# A minibinder for a bacterial DUF309 domain-containing protein

Target, a bacterial DUF309 domain-containing protein: MSAKRLFPDKKFPHYTFVPGKNIHPEKDGGHMEGQVELNPPPMDPKKFWESETFLYALDLYNYGYYWEGHVWLEALWHAAHKEGLMGDFLKGLIKLCAAGVKAKTGQADPVKGHAKRARELFIKVGSQIHDQHFAGFSLLNLASQAEDISENAATYAQDAPIEGAIFPLPLYPQSRV

Starting binder, 63 residues: LKLTFRQIEDIEHAMGMFLQDVEKAAKGNPKLYKEYKRLKRIYKEIQKILNALFDDDGDDDDQ

The site combines target helices with loops that include F17 to N22 and Q107. At the start, binder helix 1 lies along the first of these loops, helix 2 meets Q107 and P110, and the tail reaches H114. All structures and binding effects here are model predictions, and experiments might show otherwise. Each step modifies the running best, and substitutions always name binder residues.

## The two helices and the acidic tail

Step 1 makes E12Q and Q20K in helix 1, where E12 hydrogen-bonds to target Q107 and Q20 to the backbone of target G20. Taken on its own, this pair appears to disfavor predicted binding. The variant has no reliable placement on the target, so its contacts cannot explain the loss.

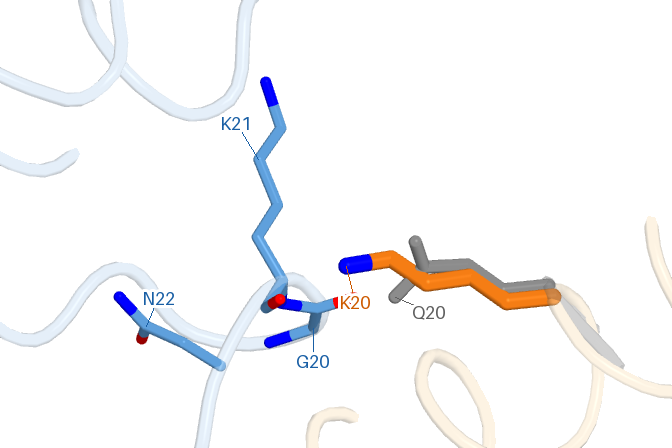
Q20K overlaid on the earlier pose near target G20, K21 and N22, with the old side chain gray, the new one orange and target residues blue. Each close-up shows one of several predicted models, with close polar atoms joined by dashes; a bond that most other predictions lack is treated as absent in the text.

Step 2 combines D10H, H13N and Q47K. D10 has no steady partner, H13 touches target F17 and hydrogen-bonds to the G20 and N22 backbone, and Q47 rests against target Q107. If you make these substitutions, predicted binding goes up, and all three are kept. H10 packs against target H24, N13 contacts F17 and P19 while bonding to G20, and K47 stays on Q107. The binder also shifts, bringing its F5 onto target A98 and V101 and its E9 into a hydrogen bond with W67. This broader footprint may explain the gain.

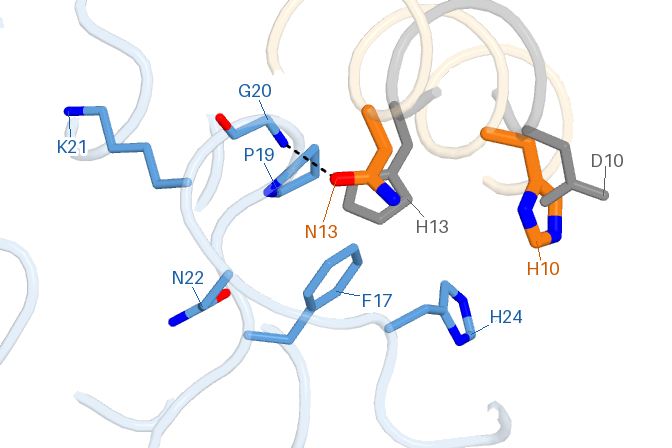
H13N and D10H beside target F17, P19, G20, N22 and H24.

Step 3 makes E9A and D59F. E9 lies against target W67 and hydrogen-bonds to it and H24, while D59, in the tail, only grazes target H78 and K82. The binder with this pair is predicted to outbind the running best by a wide margin and replaces it. A9 fits against target P19 and W67, F59 settles among E74, I94, K95 and A98, and binder F5 gains W67, though M17 stops packing against target G20. Burying an aromatic ring on largely nonpolar surface plausibly helps, but its share cannot be separated from the alanine's.

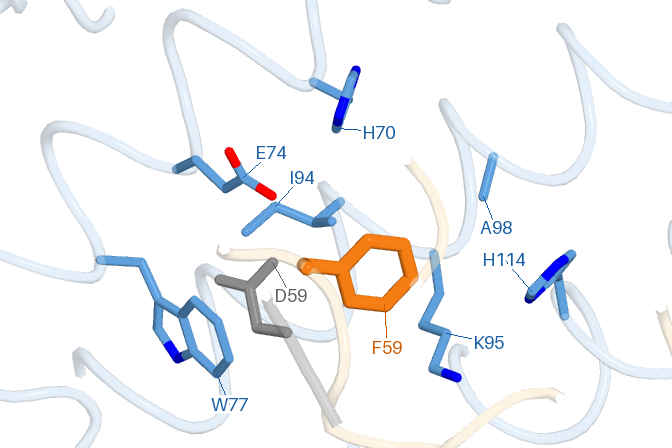
D59F among target E74, W77, I94, K95 and A98.

Step 4 pairs A26S, at a position with no steady contact, with K47Q, where the lysine lies against target Q107. The modeled pair appears to impair binding severely. S26 still has no partner and Q47 keeps Q107, but the pose moves: M17 regains target G20, while F5 loses W67, H70 and A98. Losing that aromatic packing may be the cost, though the substituted residues' contacts do not explain the movement.

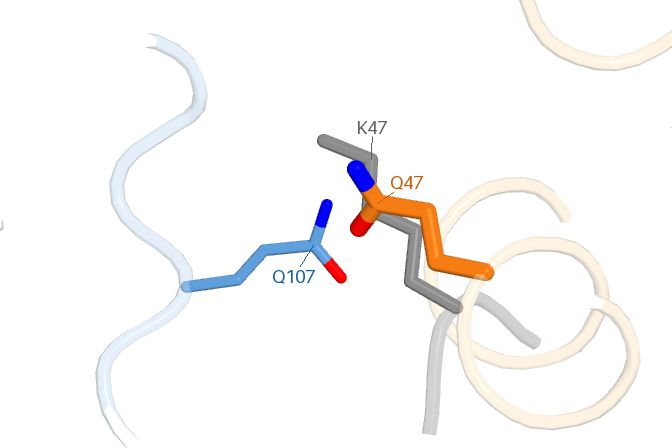
K47Q next to target Q107.

Step 5 makes F54L and D60E in the tail. F54 leans on target H114, and D60 touches and hydrogen-bonds to target H78. This pair appears to be binding-neutral in the model and is not kept. L54 only brushes target K95 and H114, while the longer E60 retains H78 and adds a salt bridge to K82. A loss and a gain may cancel, or both may matter little.

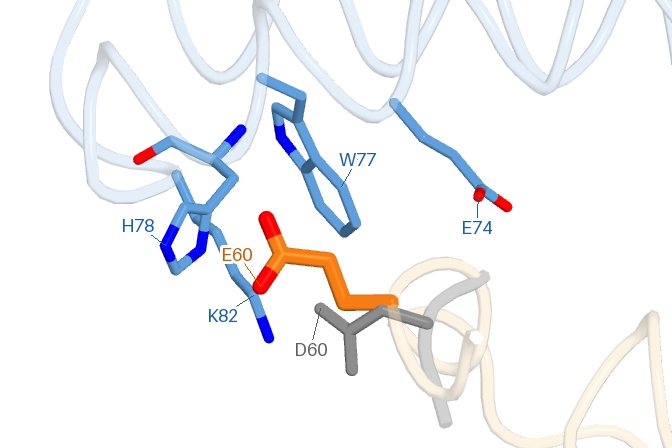
D60E near target H78 and K82.

## Contacts from target G20 to Q107

Step 6 combines N29D, K47Q and I49V. Of the old residues, only K47 has a steady contact, with target Q107. With these in place, predicted binding goes down sharply, and no dependable pose emerges. The contacts offer no explanation, although valine's weaker helix preference could unsettle helix 2.

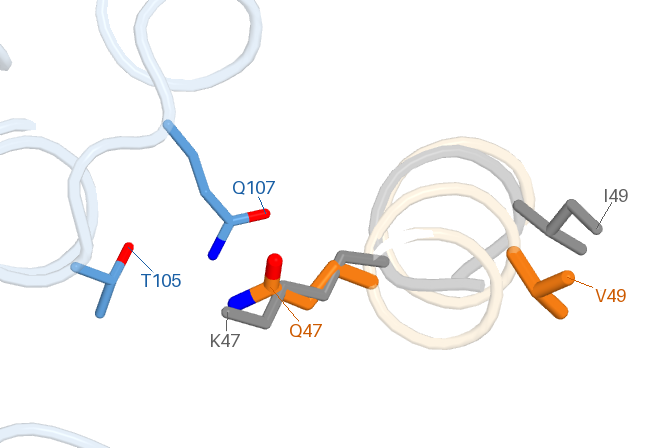
K47Q and I49V near target T105 and Q107.

Step 7 makes R6L, M17H and D57Q. R6 lies on target W67 and forms salt bridges with E26 and E74, M17 touches target N22, and D57 pairs with target K91. This binder is predicted to underperform the running best by far. L6 keeps W67 and H17 adds a hydrogen bond to the N22 backbone, but Q57 only skims W77 and K91. Removing the charges at 6 and 57 eliminates their salt bridges, a likely cause.

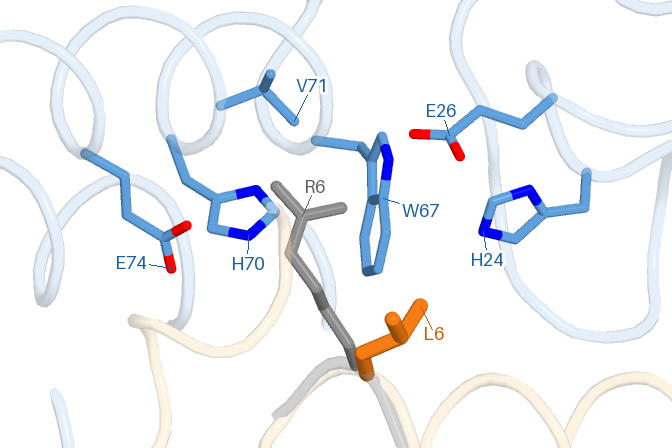
R6L beside target E26, W67 and E74.

Step 8 brings N13Y, D57K and F59L. N13 nestles against target F17, P19 and G20, D57 pairs with target K91, and F59 contacts target E74, I94, K95 and A98. As modeled, the trio appears to impair binding greatly, leaving no trustworthy pose. Tyrosine may crowd the loop, lysine may repel K91, and leucine may fill the ring's space poorly.

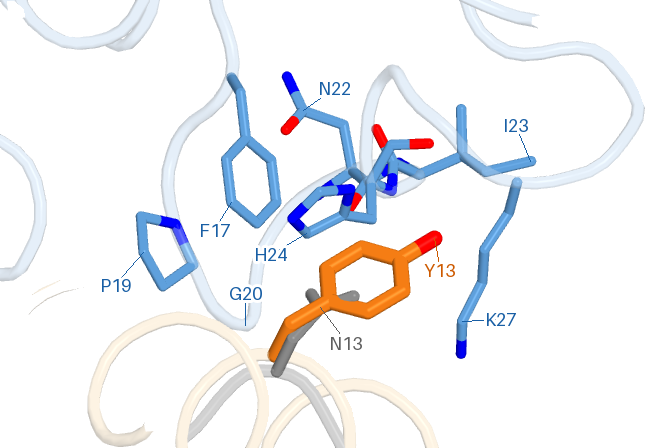
N13Y overlaid on the earlier pose near target F17, P19, G20 and N22.

Step 9 makes A14P, K47Q and L53N. A14 and L53 have no steady target partners, and K47 rests on target Q107. Taken together, these appear to favor predicted binding, and all are carried forward. P14 and N53 remain out of contact, and Q47 keeps Q107. Elsewhere, binder E12 gains target P19, and M17 packs against G20 and forms a backbone-to-backbone hydrogen bond with it, while Q20 loses its own bond to G20. Proline may reshape helix 1 to suit the loop, though that is an inference. K47Q also appears in two large losses, so it deserves no separate credit.

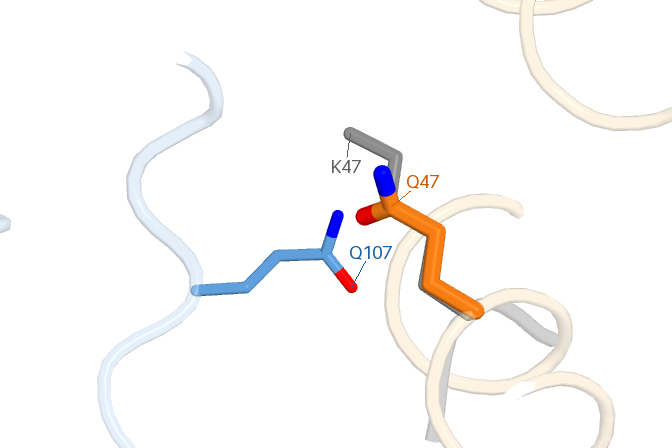
K47Q beside target Q107.

## Helix 1 on target W67 and the G20 loop

Step 10 combines A9Y, Q47N and D60E. A9 sits against target P19 and W67, Q47 against Q107, and D60 touches H78 and pairs with K82. If you make these changes, predicted binding falls steeply. Y9 adds target V101, N47 keeps Q107, and E60 keeps K82 but approaches the like-charged E74. Binder Q20 regains G20, but F5 and R6 both lose W67, and F5 also loses K102. Since D60E belongs to an earlier neutral pair, displacement of neighbors by the bulky tyrosine seems the likelier cause.

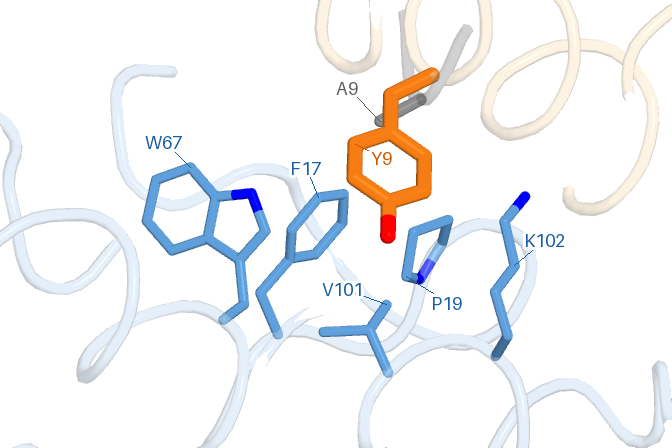
A9Y among target P19, W67 and V101.

Step 11 makes I8L, M17L and D57Y. I8 grazes target K102, M17 lies along target G20 to N22, and D57 pairs with target K91. The resulting binder falls far short of the running best in predicted binding and has no credible pose. Tyrosine cannot form the salt bridge, and branched leucine may follow the loop less well than flexible methionine.

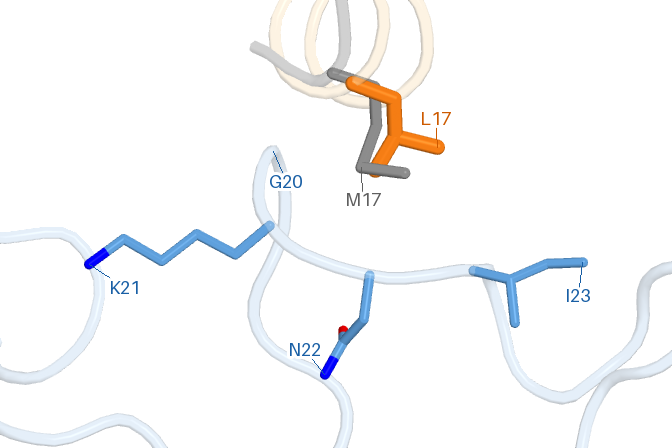
M17L near target G20, K21 and N22.

Step 12 makes M17R, Q20A and Q47N. M17 lines target G20 to N22, Q20 now touches target K21 and hydrogen-bonds to its backbone, and Q47 meets Q107. This modeled combination appears to impair binding heavily, with no convincing placement. Alanine gives up the side-chain hydrogen bond, and arginine brings positive charge near K21, so either could loosen the grip on the loop.

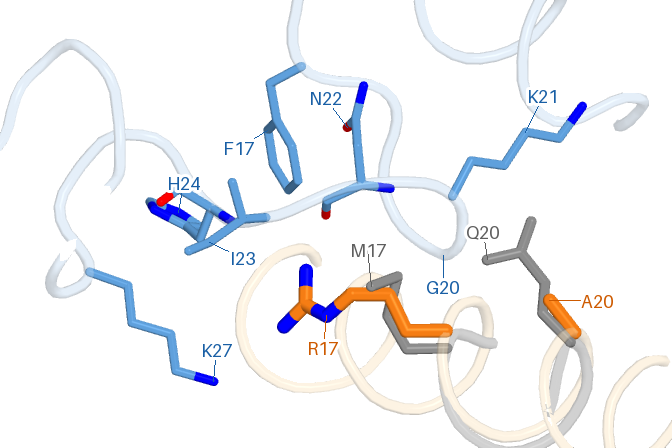
M17R and Q20A overlaid on the earlier pose near target G20, K21 and N22.

## The basic patch and the aromatic contacts

Step 13 combines E12W, N51H and D56E. E12 touches target P19, pairs with K102 and hydrogen-bonds to Q107. N51 bonds to target K102 and Q107 and touches P110, while D56 forms salt bridges with target K91, K95 and R117. As a set, these appear to strongly disfavor predicted binding, and the pose is unresolved. All three enlarge residues in a polar network that probably depends on precise reach.

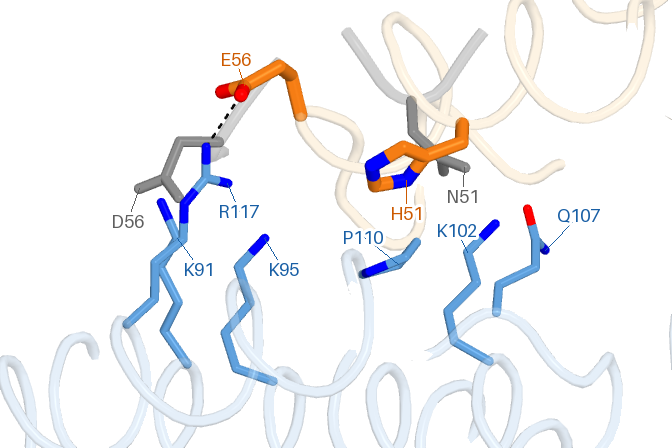
D56E and N51H near target K91, K95, K102, Q107 and R117.

Step 14 makes F5Y, I8V and Q20K. F5 packs among target W67, H70, A98, V101 and K102, I8 brushes K102, and Q20 touches and bonds to K21. Make these substitutions and predicted binding drops sharply. K20 keeps the backbone bond, but Y5 and V8 have no steady contacts, R6 loses target W67, and F59 loses target E74. Tyrosine's hydroxyl may be hard to bury in this largely nonpolar spot.

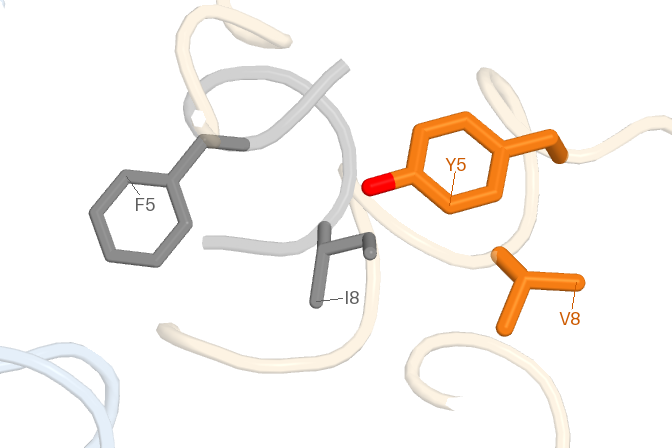
F5Y and I8V, with the old binder overlaid on the new pose and no target residue near enough to draw.

Step 15 pairs R6Y with E12Q. R6 engages target E26, E74 and W67, and E12 engages target P19, K102 and Q107. This binder is expected to underperform the running best substantially. Y6 has no steady partner, and Q12 only skims target P19, G20 and Q107. In the shifted pose, M17 and F59 find new neighbors, but F5 loses target W67, H70 and A98. The lost salt bridges may have been holding helix 1 in register.

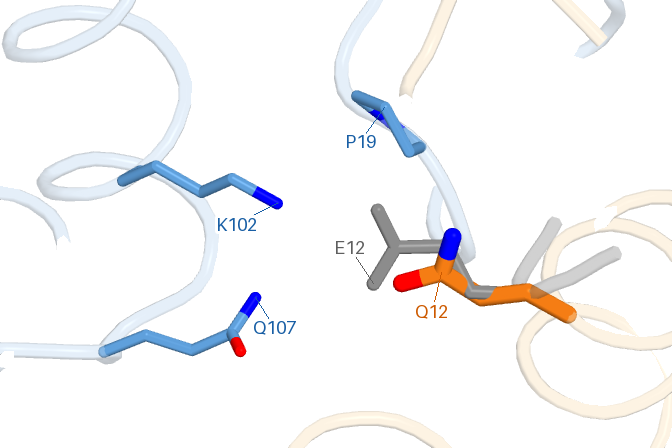
E12Q near target P19, K102 and Q107.

Step 16 makes A9E, H10D and F59Y. A9 touches target P19 and W67, H10 touches H24, and F59 contacts E74, W77, I94, K95 and A98. The modeled changes appear to impair binding severely. The binder moves, leaving E9 and D10 without steady contacts, Y59 only grazing target R117, and F5 off W67, H70 and A98. Both acids restore starting residues, so earlier gains may be undone, and the hydroxyl may also hinder burial at 59.

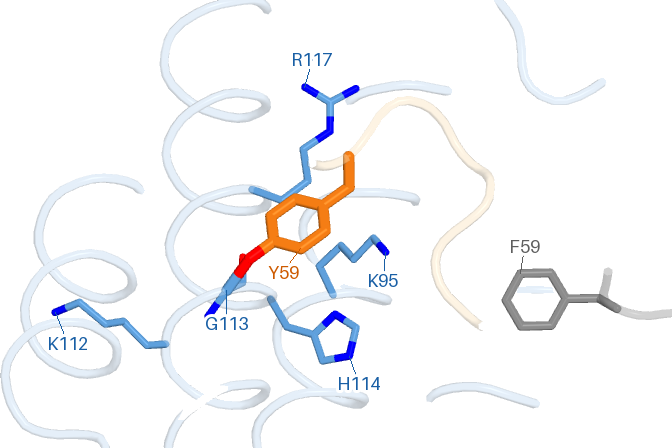
F59Y near target K95, H114 and R117, with the old binder overlaid on the new pose.

Step 17 combines F5L, E12R and F54Y. F5 occupies the patch around target W67 and V101, E12 pairs with K102 and touches P19 and Q107, and F54 rests on H114. Together they appear to disfavor predicted binding greatly, and no reliable pose results. Leucine offers less packing surface and arginine may repel K102, but neither effect is isolated.

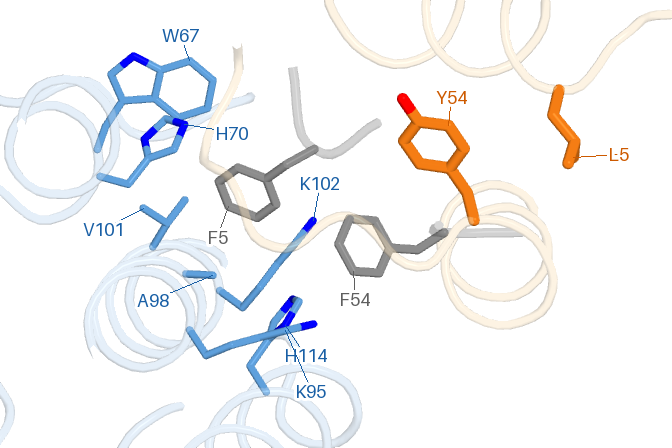
F5L and F54Y overlaid on the earlier pose near target W67, V101 and H114.

## What the target favors

The best design comes from step 9 and carries E9A, D10H, H13N, A14P, L53N and D59F, with position 47 back to glutamine. It is predicted to bind far better than the start, with a confidently modeled interface.

Final binder: LKLTFRQIAHIENPMGMFLQDVEKAAKGNPKLYKEYKRLKRIYKEIQKILNANFDDDGFDDDQ

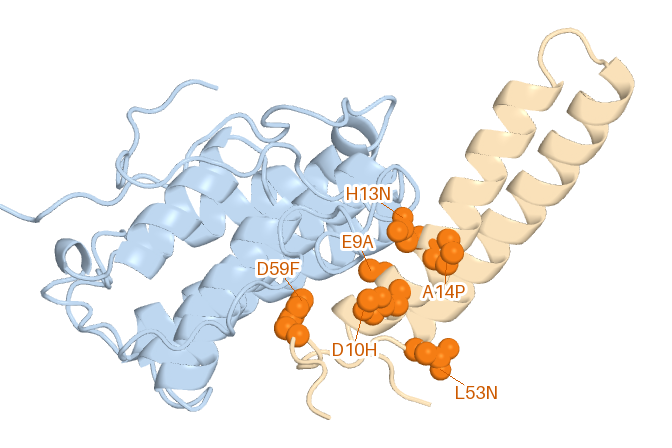
The final complex, with the target pale blue, the binder pale orange and side chains that differ from the start as orange spheres.

Every step changes several residues, so single-position preferences remain inferences. The predictions favor phenylalanine at binder 5, against target W67 and V101, and at 59, against W77, I94 and A98, with a small alanine at 9. Along the target's F17 to H24 loop, they favor binder H10, N13, M17 and Q20, which supply packing and hydrogen bonds to exposed backbone. They also favor complementary charges: binder R6 for target E26 and E74, E12 for K102, and D56 and D57 for the basic patch around K91. Binder N51 adds hydrogen bonds to K102 and Q107, while 47, 54 and 60 seem more flexible in what they accept.

The predictions argue against tyrosine or leucine at 5 and 59, bulk at 9, 12 or 13, and neutralizing or reversing the paired charges. Substitutions away from the interface also need care, since they can accompany a different seating of the whole binder.